# Mutational analysis of a nanobody designed against UPF0260 protein HYN46_01065

The target was UPF0260 protein HYN46_01065.

Target sequence: MSEPRLEPSPKPSITPPVLRERFWQHYTLTELTADEWEALCDGCGLCCLVKLEDEDTGEVVYTKAACQLLDTKTARCTDYPNRQSKVPDCLQLTPERVPQLNWLPPSCAYRRLDEGKALPKWHPLITGNANSVRQARKSAAGRCISETLIDPEDIEEYVIRWVR

Starting nanobody, numbered sequentially along the chain: QLQLQESGPGLVKPSETLSLTCTVSGGSVTDINYFWSWIRQPPGKGLEWIGHIIYGYPPNYNPSLKNRVTISVDTSKNQFSLKLSSVTAADTAVYYCARSLPMLLLLGSRGQGTLVTVSS

Computed backbone of the complex, before any changes:
């Protein structure tokens, strides 16, 4: 099959960013460029869902309550550049942080690469289609409710089981 | 199981520094899965987030309090602390420490709370 590619073509000056061929197969998280890092995210929006810990087991469970900045129809952040100033507990993922976290969804591309797993067949880098995450029902898009519409005392009523 | 216990003086004079410590048991302040937070509730008002810290990263503070707040971690004692400088009567509140997952700013596990009164 094709040989692995270690680096992109010649250094650009003002050209569009270059993603190295099948970079998710050839490089570790720490070796990704900033553009490759952003492209690796499938856009599922699941990490923006409110999470709870089970009191008895300590296991993390997801709710369908979504961050106030998440567009619930598209699962996109409505103010990505300023998200941490508006939502102070929005956690930026980094190659150093990912291996230490236990609450990332099992489907998260960052978690999968850290665990040495292939991207799912529905991942946009595989399909060429940004909507494939929603079509595979792996996205929060259309399956969540803004946290601003939920009484915090009722949050346990919004636990979901389909985040896998 | 996780237990959070606030400690510190219950009375602070105006213009002085309010200083509180949260002692954590049943968990570790170095666990980067969690935000370690300080929250307060003034009499007759709702909860107000003061700030939080993830171990090994800079703290994040409520902008309305930013220049007066310091949050720090003491790993040897499994504690994290709050200092709020230049206090006034408006800083009288019940102060809580808390542990939360991301996107759960006010809904995490909290301590019992400790009343701090600012009085001349």
């Amino acid at each position: 099959m094709s040989e692995p590619r270690l680096e992109p073509s010649p250094k650009p000056s003002i050209t569009p960013p270059v993603l190295r061929e099948r970079f998710w197969q050839h490089y570790t998280l720490t070796e990704l460029t900033a553009d490759e890092w952003e492209a690796l995210c499938d856009g599922c929006g699941l990490c923006c869902l409110v999470k709870l810990e089970d009191e008895d087991t300590g296991e993390v469970v997801y709710t369908k309550a979504a961050c106030q900045l998440l567009d619930t129809k598209t699962a996109r952040c409505t103010d990505y550049p300023n998200r941490q100033s508006k939502v102070p507990d929005c956690l930026q993922l980094t190659p150093e942080r990912v291996p230490q976290l236990n609450w990332l969804p099992p489907s998260c591309a960052y978690r999968r690469l850290d665990e040495g797993k292939a991207l799912p067949k529905w991942h946009p880098l595989i399909t060429g289609n940004a909507n494939s995450v929603r079509q595979a029902r792996k996205s929060a898009a259309g399956r969540c409710i803004s946290e601003t519409l939920i009484d915090p005392e009722d949050i346990e009523e919004y636990v979901i089981r389909w985040v896998r | 199981q996780l237990q959070l216990q606030e400690s510190g003086p219950g009375l602070v004079k105006p213009s002085e520094t309010l200083s509180l410590t949260c002692t954590v048991s049943g968990g570790s302040v170095t666990d980067i899965n969690y935000f370690w937070s300080w929250i307060r509730q003034p009499p007759g008002k709702g909860l107000e987030w003061i700030g939080h810290i993830i171990y090994g990263y800079p703290p994040n503070y409520n902008p309305s309090l930013k220049n007066r707040v310091t949050i720090s971690v003491d790993t040897s004692k499994n504690q994290f602390s709050l200092k709020l400088s230049s206090v006034t009567a408006a800083d009288t509140a019940v102060y809580y420490c808390a542990r939360s997952l991301p996107m759960l700013l006010l809904l995490g596990s909290r301590g019992q709370g400790t009343l701090v009164t600012v009085s001349s």

None of these binders was made or assayed, and all structures and binding effects were computed.

## 1. I32W/M103Y

The first design replaced binder Ile32 in CDR1, which lay against target Arg97 and Gln100, and binder Met103 in CDR3, which nestled among target Cys48, Val50, Cys67, Val87 and Cys90. As long as I32W/M103Y was included, the binder was predicted to fall far short of the starting design, which remained the incumbent. No reliable complex was obtained. Either larger side chain may have fitted poorly, but their effects could not be separated.

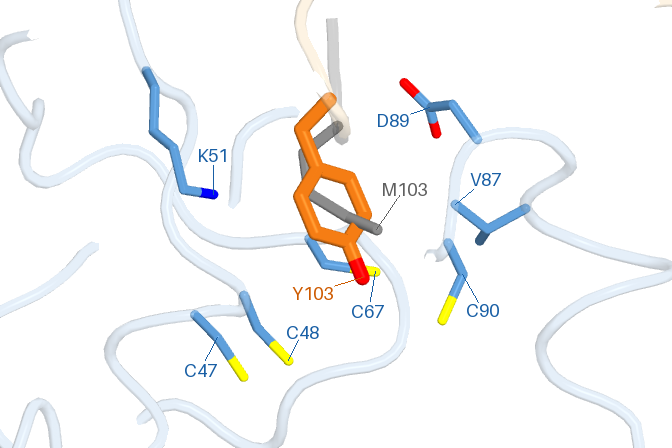
M103Y, with the old side chain in gray, the new one in orange and target residues, including Cys48, Cys67 and Val87, in blue. Each close-up shows one of several predicted models, with close polar atoms joined by dashes; some don't hold up in repeat predictions, and the text doesn't count them.

## 2. N33W/M103Q

Binder Met103 was mutated together with Asn33 of CDR1, which hydrogen-bonded to the backbone of target Gln100 and Asn102 and touched target Leu101 and Trp103. N33W/M103Q, when placed in the incumbent, seemed highly unfavorable to predicted binding. The variant could not be positioned with confidence. Tryptophan probably could not reproduce the hydrogen bonds of the small asparagine amide, and glutamine may have been a poor substitute for methionine.

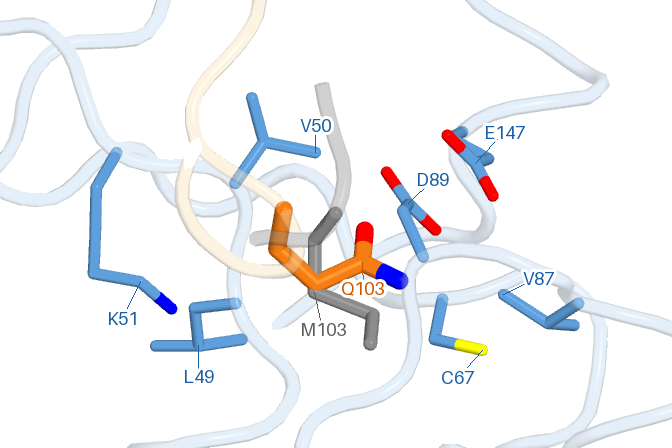
M103Q near target Val50, Lys51, Cys67, Asp89 and Glu147.

## 3. Y57K/P102H

The binder was altered by Y57K/P102H, replacing its CDR2 Tyr57, which packed against and hydrogen-bonded to target Arg97, and its CDR3 Pro102, which rested on target Leu91 and Trp103. Its modelled grip was thereby greatly loosened, and its placement became uncertain. Lysine may have been repelled by the target arginine, while histidine would have removed the backbone restraint and compact shape of proline.

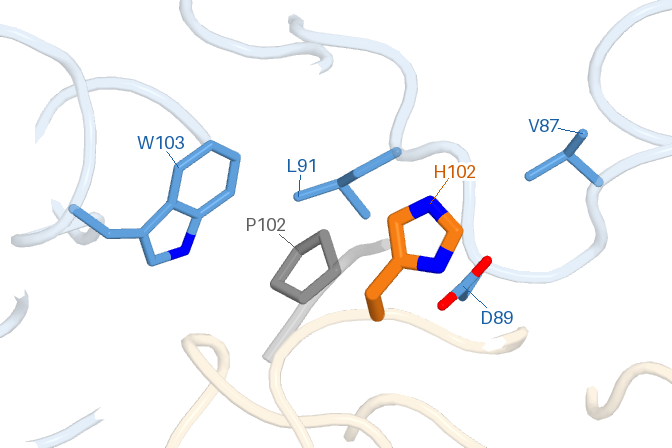
P102H, laid onto the earlier design's pose, beside target Asp89, Leu91 and Trp103.

## 4. F35W/Y57K

The same mutation of binder Tyr57, beside target Arg97, was paired with one at CDR1 Phe35, which contacted target Asp89 and Leu91. With F35W/Y57K included, the binder was expected to underperform the incumbent by a wide margin. No dependable binding geometry emerged. The recurrence of Y57K made charge repulsion plausible, although crowding by the larger tryptophan ring could equally have contributed.

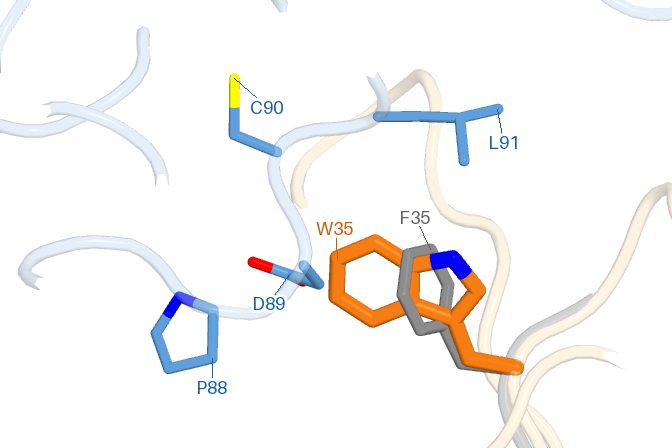
F35W, superimposed on the earlier design's pose, with target Pro88, Asp89, Cys90 and Leu91.

## 5. N33W/L104Q

This design changed binder Asn33, the partner of the target backbone at Gln100 and Asn102, and CDR3 Leu104, which lay along target Val50, Lys51 and Leu52. In the incumbent, N33W/L104Q appeared unfavorable to computed binding and was not retained. The new contacts could not be assigned reliably. Loss of the asparagine hydrogen bonds was again a possible cause, but the glutamine's share was unknown.

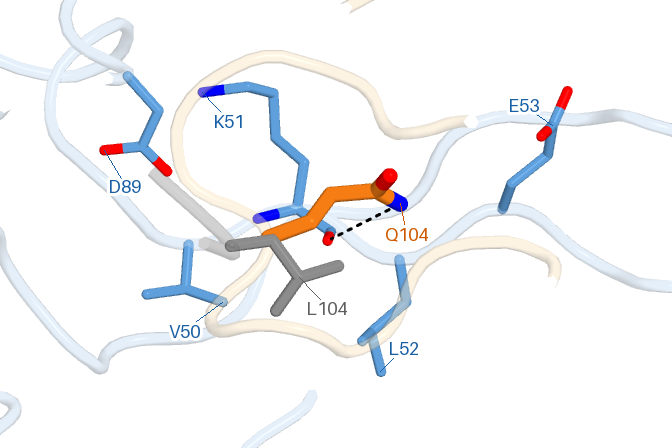
L104Q alongside target Val50, Lys51, Leu52 and Asp89.

## 6. L104G

L104G removed the binder side chain that touched target Val50, Lys51 and Leu52, at a position whose backbone hydrogen-bonded to target Asp89. The predicted hold on the target was thereby greatly tightened, and this design became the incumbent.

Binder Gly104 kept the bond to target Asp89, and the backbone of binder Pro102 gained a hydrogen bond to target Lys51. Glycine takes up little room and permits backbone angles that other residues disfavor, so it probably let CDR3 settle more closely against the target. That fit apparently mattered more than the leucine's hydrophobic contacts.

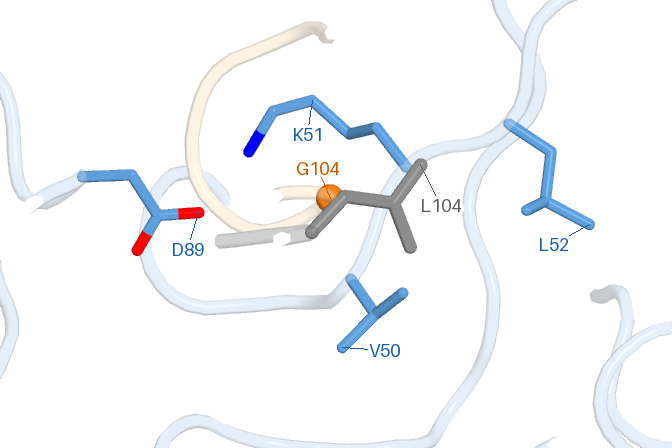
L104G with target Val50, Lys51, Leu52 and Asp89.

## 7. P58S

Binder Pro58 in CDR2, which made no persistent contact with the target, was changed to serine. With P58S present, the binder was predicted to track the incumbent closely, and the mutation was not carried forward. Serine likewise formed no lasting contact, suggesting that neither the proline ring nor a hydroxyl mattered much here.

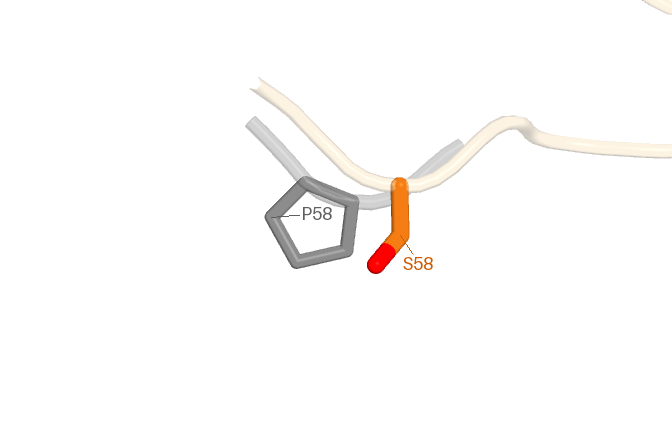
P58S, with no target residue near enough to be drawn.

## 8. L101V/P102I

In CDR3, binder Leu101 touched target Val60 and Trp103, while binder Pro102 touched target Leu91 and Trp103 and bonded through its backbone to target Lys51. Introducing L101V/P102I seemed severely detrimental to modelled binding. No convincing bound arrangement was found. Both replacements were hydrophobic but branched close to the backbone, suggesting that shape and loop conformation mattered beyond nonpolar character.

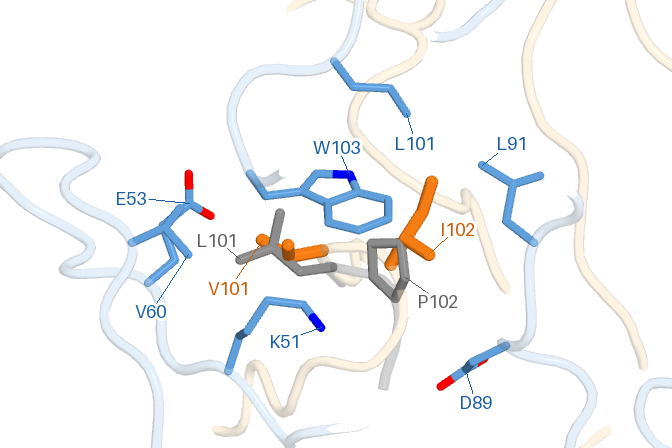
L101V/P102I among target Lys51, Val60, Leu91 and Trp103.

## 9. L101V/L105I

The binder was altered by L101V/L105I, which affected its Leu101, against target Val60 and Trp103, and its Leu105, which touched target Asp89 and made a backbone hydrogen bond to it. Its computed grip was thereby loosened.

Binder Val101 contacted target Lys51 in place of the hydrophobic pair, binder Ile105 had no stable contact, and binder Met103 lost its packing with target Val87. Valine may have been too short, and isoleucine may have displaced the backbone, but neither was examined alone. The milder loss than in design 8 hinted that P102I had been costly there.

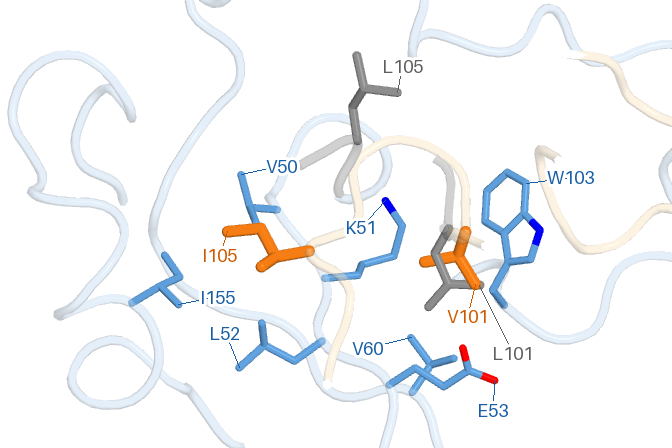
L101V/L105I near target Lys51, Val60, Trp103 and Ile155.

## 10. G104D

Binder Gly104, whose backbone hydrogen-bonded to target Asp89, was replaced by aspartate. As long as it carried G104D, the binder was predicted to underperform the incumbent. The backbone bond persisted, so the contacts did not explain the decline. Reduced backbone freedom was a possible cause, perhaps compounded by a negative charge near target Asp89.

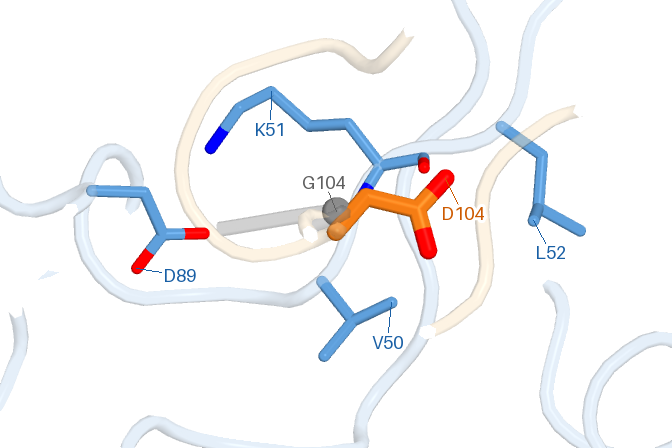
G104D beside target Val50, Lys51, Leu52 and Asp89.

## 11. H52M/P102R

Binder His52 in CDR2 hydrogen-bonded to the backbone of target Pro88 and leaned on that residue and Asp89, while binder Pro102 met target Lys51, Leu91 and Trp103. H52M/P102R, placed in the incumbent, appeared strongly unfavorable to predicted binding. The complex was too uncertain to interpret. Methionine could not supply the histidine's hydrogen bond, and arginine probably suited the proline's nonpolar site poorly, so either could have been responsible.

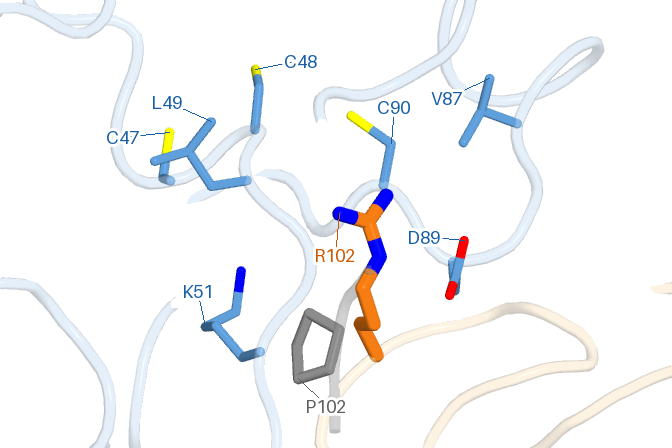
P102R, overlaid on the earlier design's pose, near target Cys48, Lys51, Val87 and Asp89.

## 12. G104Y

G104Y put an aromatic ring on binder Gly104, which had engaged only target Asp89, through its backbone. The binder's expected hold on the target was thereby weakened.

Tyrosine kept that bond and packed against target Val50 and Leu52, and binder Asn33 gained packing with target Asn102. However, binder Pro102 lost contact with target Leu91, as did binder Leu107 with target Ile155. As with leucine, local packing seemed to come at the expense of the fit of the surrounding loop.

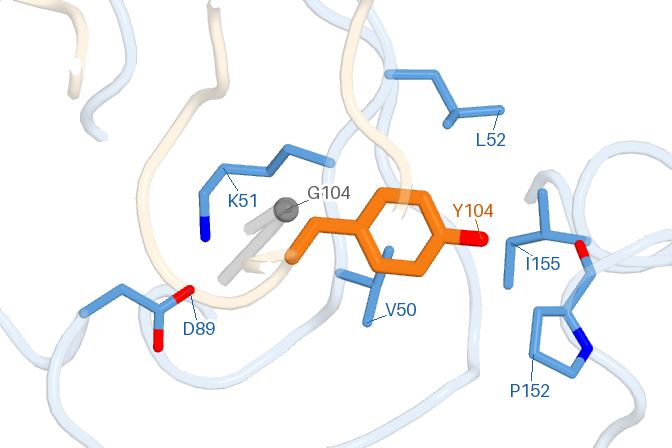
G104Y with target Val50, Leu52, Asp89 and Ile155.

## 13. P102E

Binder Pro102, seated on target Leu91 and Trp103 and bonded to target Lys51, was next mutated alone. With P102E included, the binder was predicted to lag far behind the incumbent. No trustworthy pose resulted. Glutamate probably both relaxed the loop and brought charge onto a hydrophobic surface near target Asp89. This single mutation supported a need for proline, consistent with the paired designs containing histidine, isoleucine or arginine here.

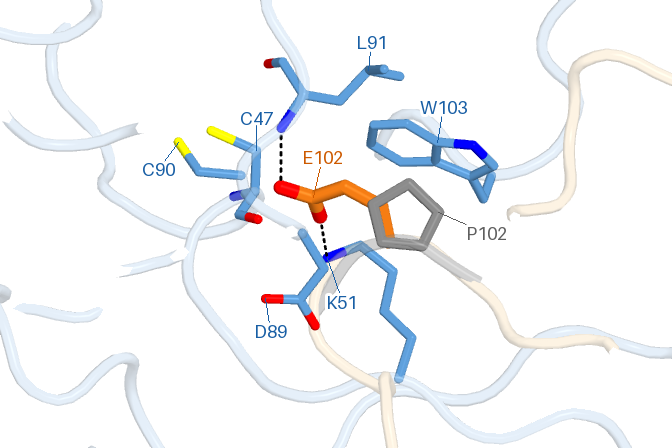
P102E among target Lys51, Asp89, Leu91 and Trp103.

## 14. Y57G/M103R

In the incumbent, binder Tyr57 rested against target Arg97, and binder Met103 contacted target Cys48, Cys67, Val87 and Asp89, bonding to the last through its backbone. Y57G/M103R seemed favorable to predicted binding, and this design, which retained L104G, became the incumbent.

Binder Arg103 preserved the contacts with target Cys67, Val87 and Asp89, added a backbone hydrogen bond to target Lys51, and formed salt bridges with target Asp89 and Glu147. Binder Gly57 only grazed target Arg97, which binder Ile32 now touched, and binder Asn60 gained packing with target Pro88. Arginine plausibly suited a nonpolar pocket bordered by acids, given its aliphatic stem and charged tip, but the gain could not be assigned to either mutation alone.

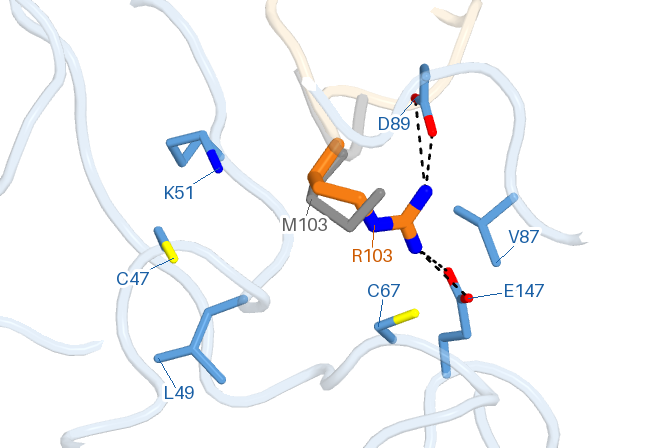
M103R with target Lys51, Cys67, Val87, Asp89 and Glu147.

## 15. R103F

The binder was altered by R103F, removing the arginine that packed against target Cys67 and Val87 and paired with target Asp89 and Glu147. Its modelled grip stayed about as it was, and the incumbent kept arginine.

Binder Phe103 lay among target Cys47, Cys48, Val50, Cys67, Val87 and Cys90 and retained a backbone bond to target Asp89. Binder Pro102 lost its contacts with target Lys51 and Leu91, whereas binder Asn33 and Asn60 gained hydrogen bonds to target Trp103 and Pro88, respectively, and binder Leu101 reached target Lys51. Broader hydrophobic packing and these adjustments apparently offset the lost salt bridges.

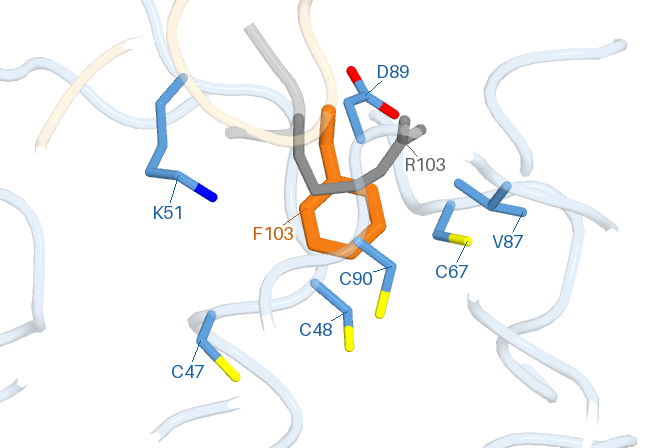
R103F among target Cys47, Cys48, Cys67, Val87 and Cys90.

## 16. N33L

Binder Asn33, which hydrogen-bonded to the backbone of target Gln100 and Asn102 and touched target Leu101 and Trp103, was changed to leucine. As long as N33L was present, the binder was expected to perform far below the incumbent.

Leucine touched target Gln100 and Leu101 without hydrogen bonding. Binder Ile32 also lost contact with target Leu101, and binder Phe35 and Ile54 with target Leu91. Because leucine is similar in size to asparagine, the missing amide was the likely cause, and its bonds may have held neighboring residues in place.

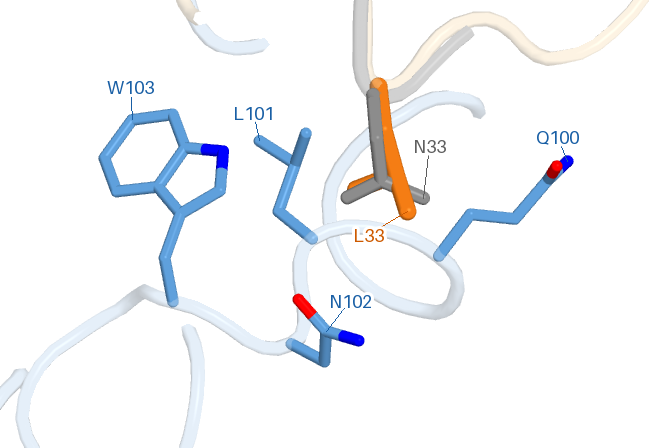
N33L beside target Gln100, Leu101, Asn102 and Trp103.

## The resulting design and the target's preferences

The best design overall carried Y57G/M103R/L104G. It was predicted to bind far better than the starting nanobody, with an interface modelled at moderate confidence.

Final sequence: QLQLQESGPGLVKPSETLSLTCTVSGGSVTDINYFWSWIRQPPGKGLEWIGHIIYGGPPNYNPSLKNRVTISVDTSKNQFSLKLSSVTAADTAVYYCARSLPRGLLLGSRGQGTLVTVSS

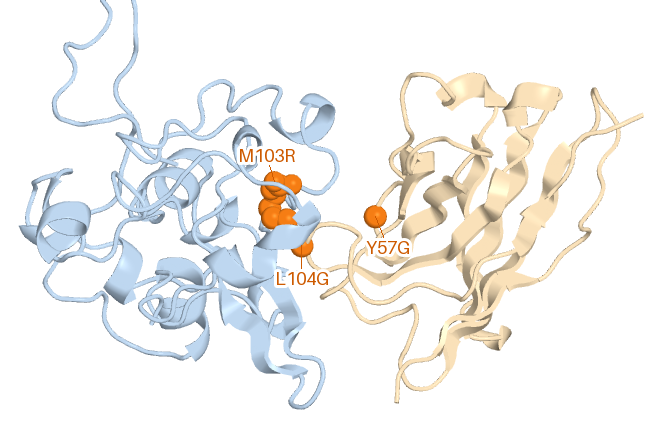
The whole final complex, with the target in pale blue, the binder in pale orange and the side chains that differ from the start as orange spheres.

The predictions favored a CDR3 whose backbone could hydrogen-bond to target Lys51 and Asp89. Within that binder loop, they preferred proline at 102, against target Leu91 and Trp103, and glycine at 104, which outranked leucine, aspartate and tyrosine. Binder position 103 accepted either arginine, reaching target Asp89 and Glu147, or phenylalanine, filling the cysteine-rich pocket. The binder leucines at 101 and 105 appeared worth keeping, although they were changed only in paired mutations.

Outside CDR3, the predictions most clearly favored asparagine at binder position 33, bonded to the target backbone. Binder Tyr34 and Arg99 engaged target Glu53, and binder Phe35, Trp49 and His52 covered the target loop from Pro88 to Leu91, but their individual contributions were not isolated. Binder position 58 tolerated serine, and tyrosine at 57 was dispensable alongside M103R. The changes to avoid in the binder, on these predictions, were a hydrophobic replacement for Asn33, loss of Pro102, a side chain at 104 and, less certainly, lysine at 57 beside target Arg97.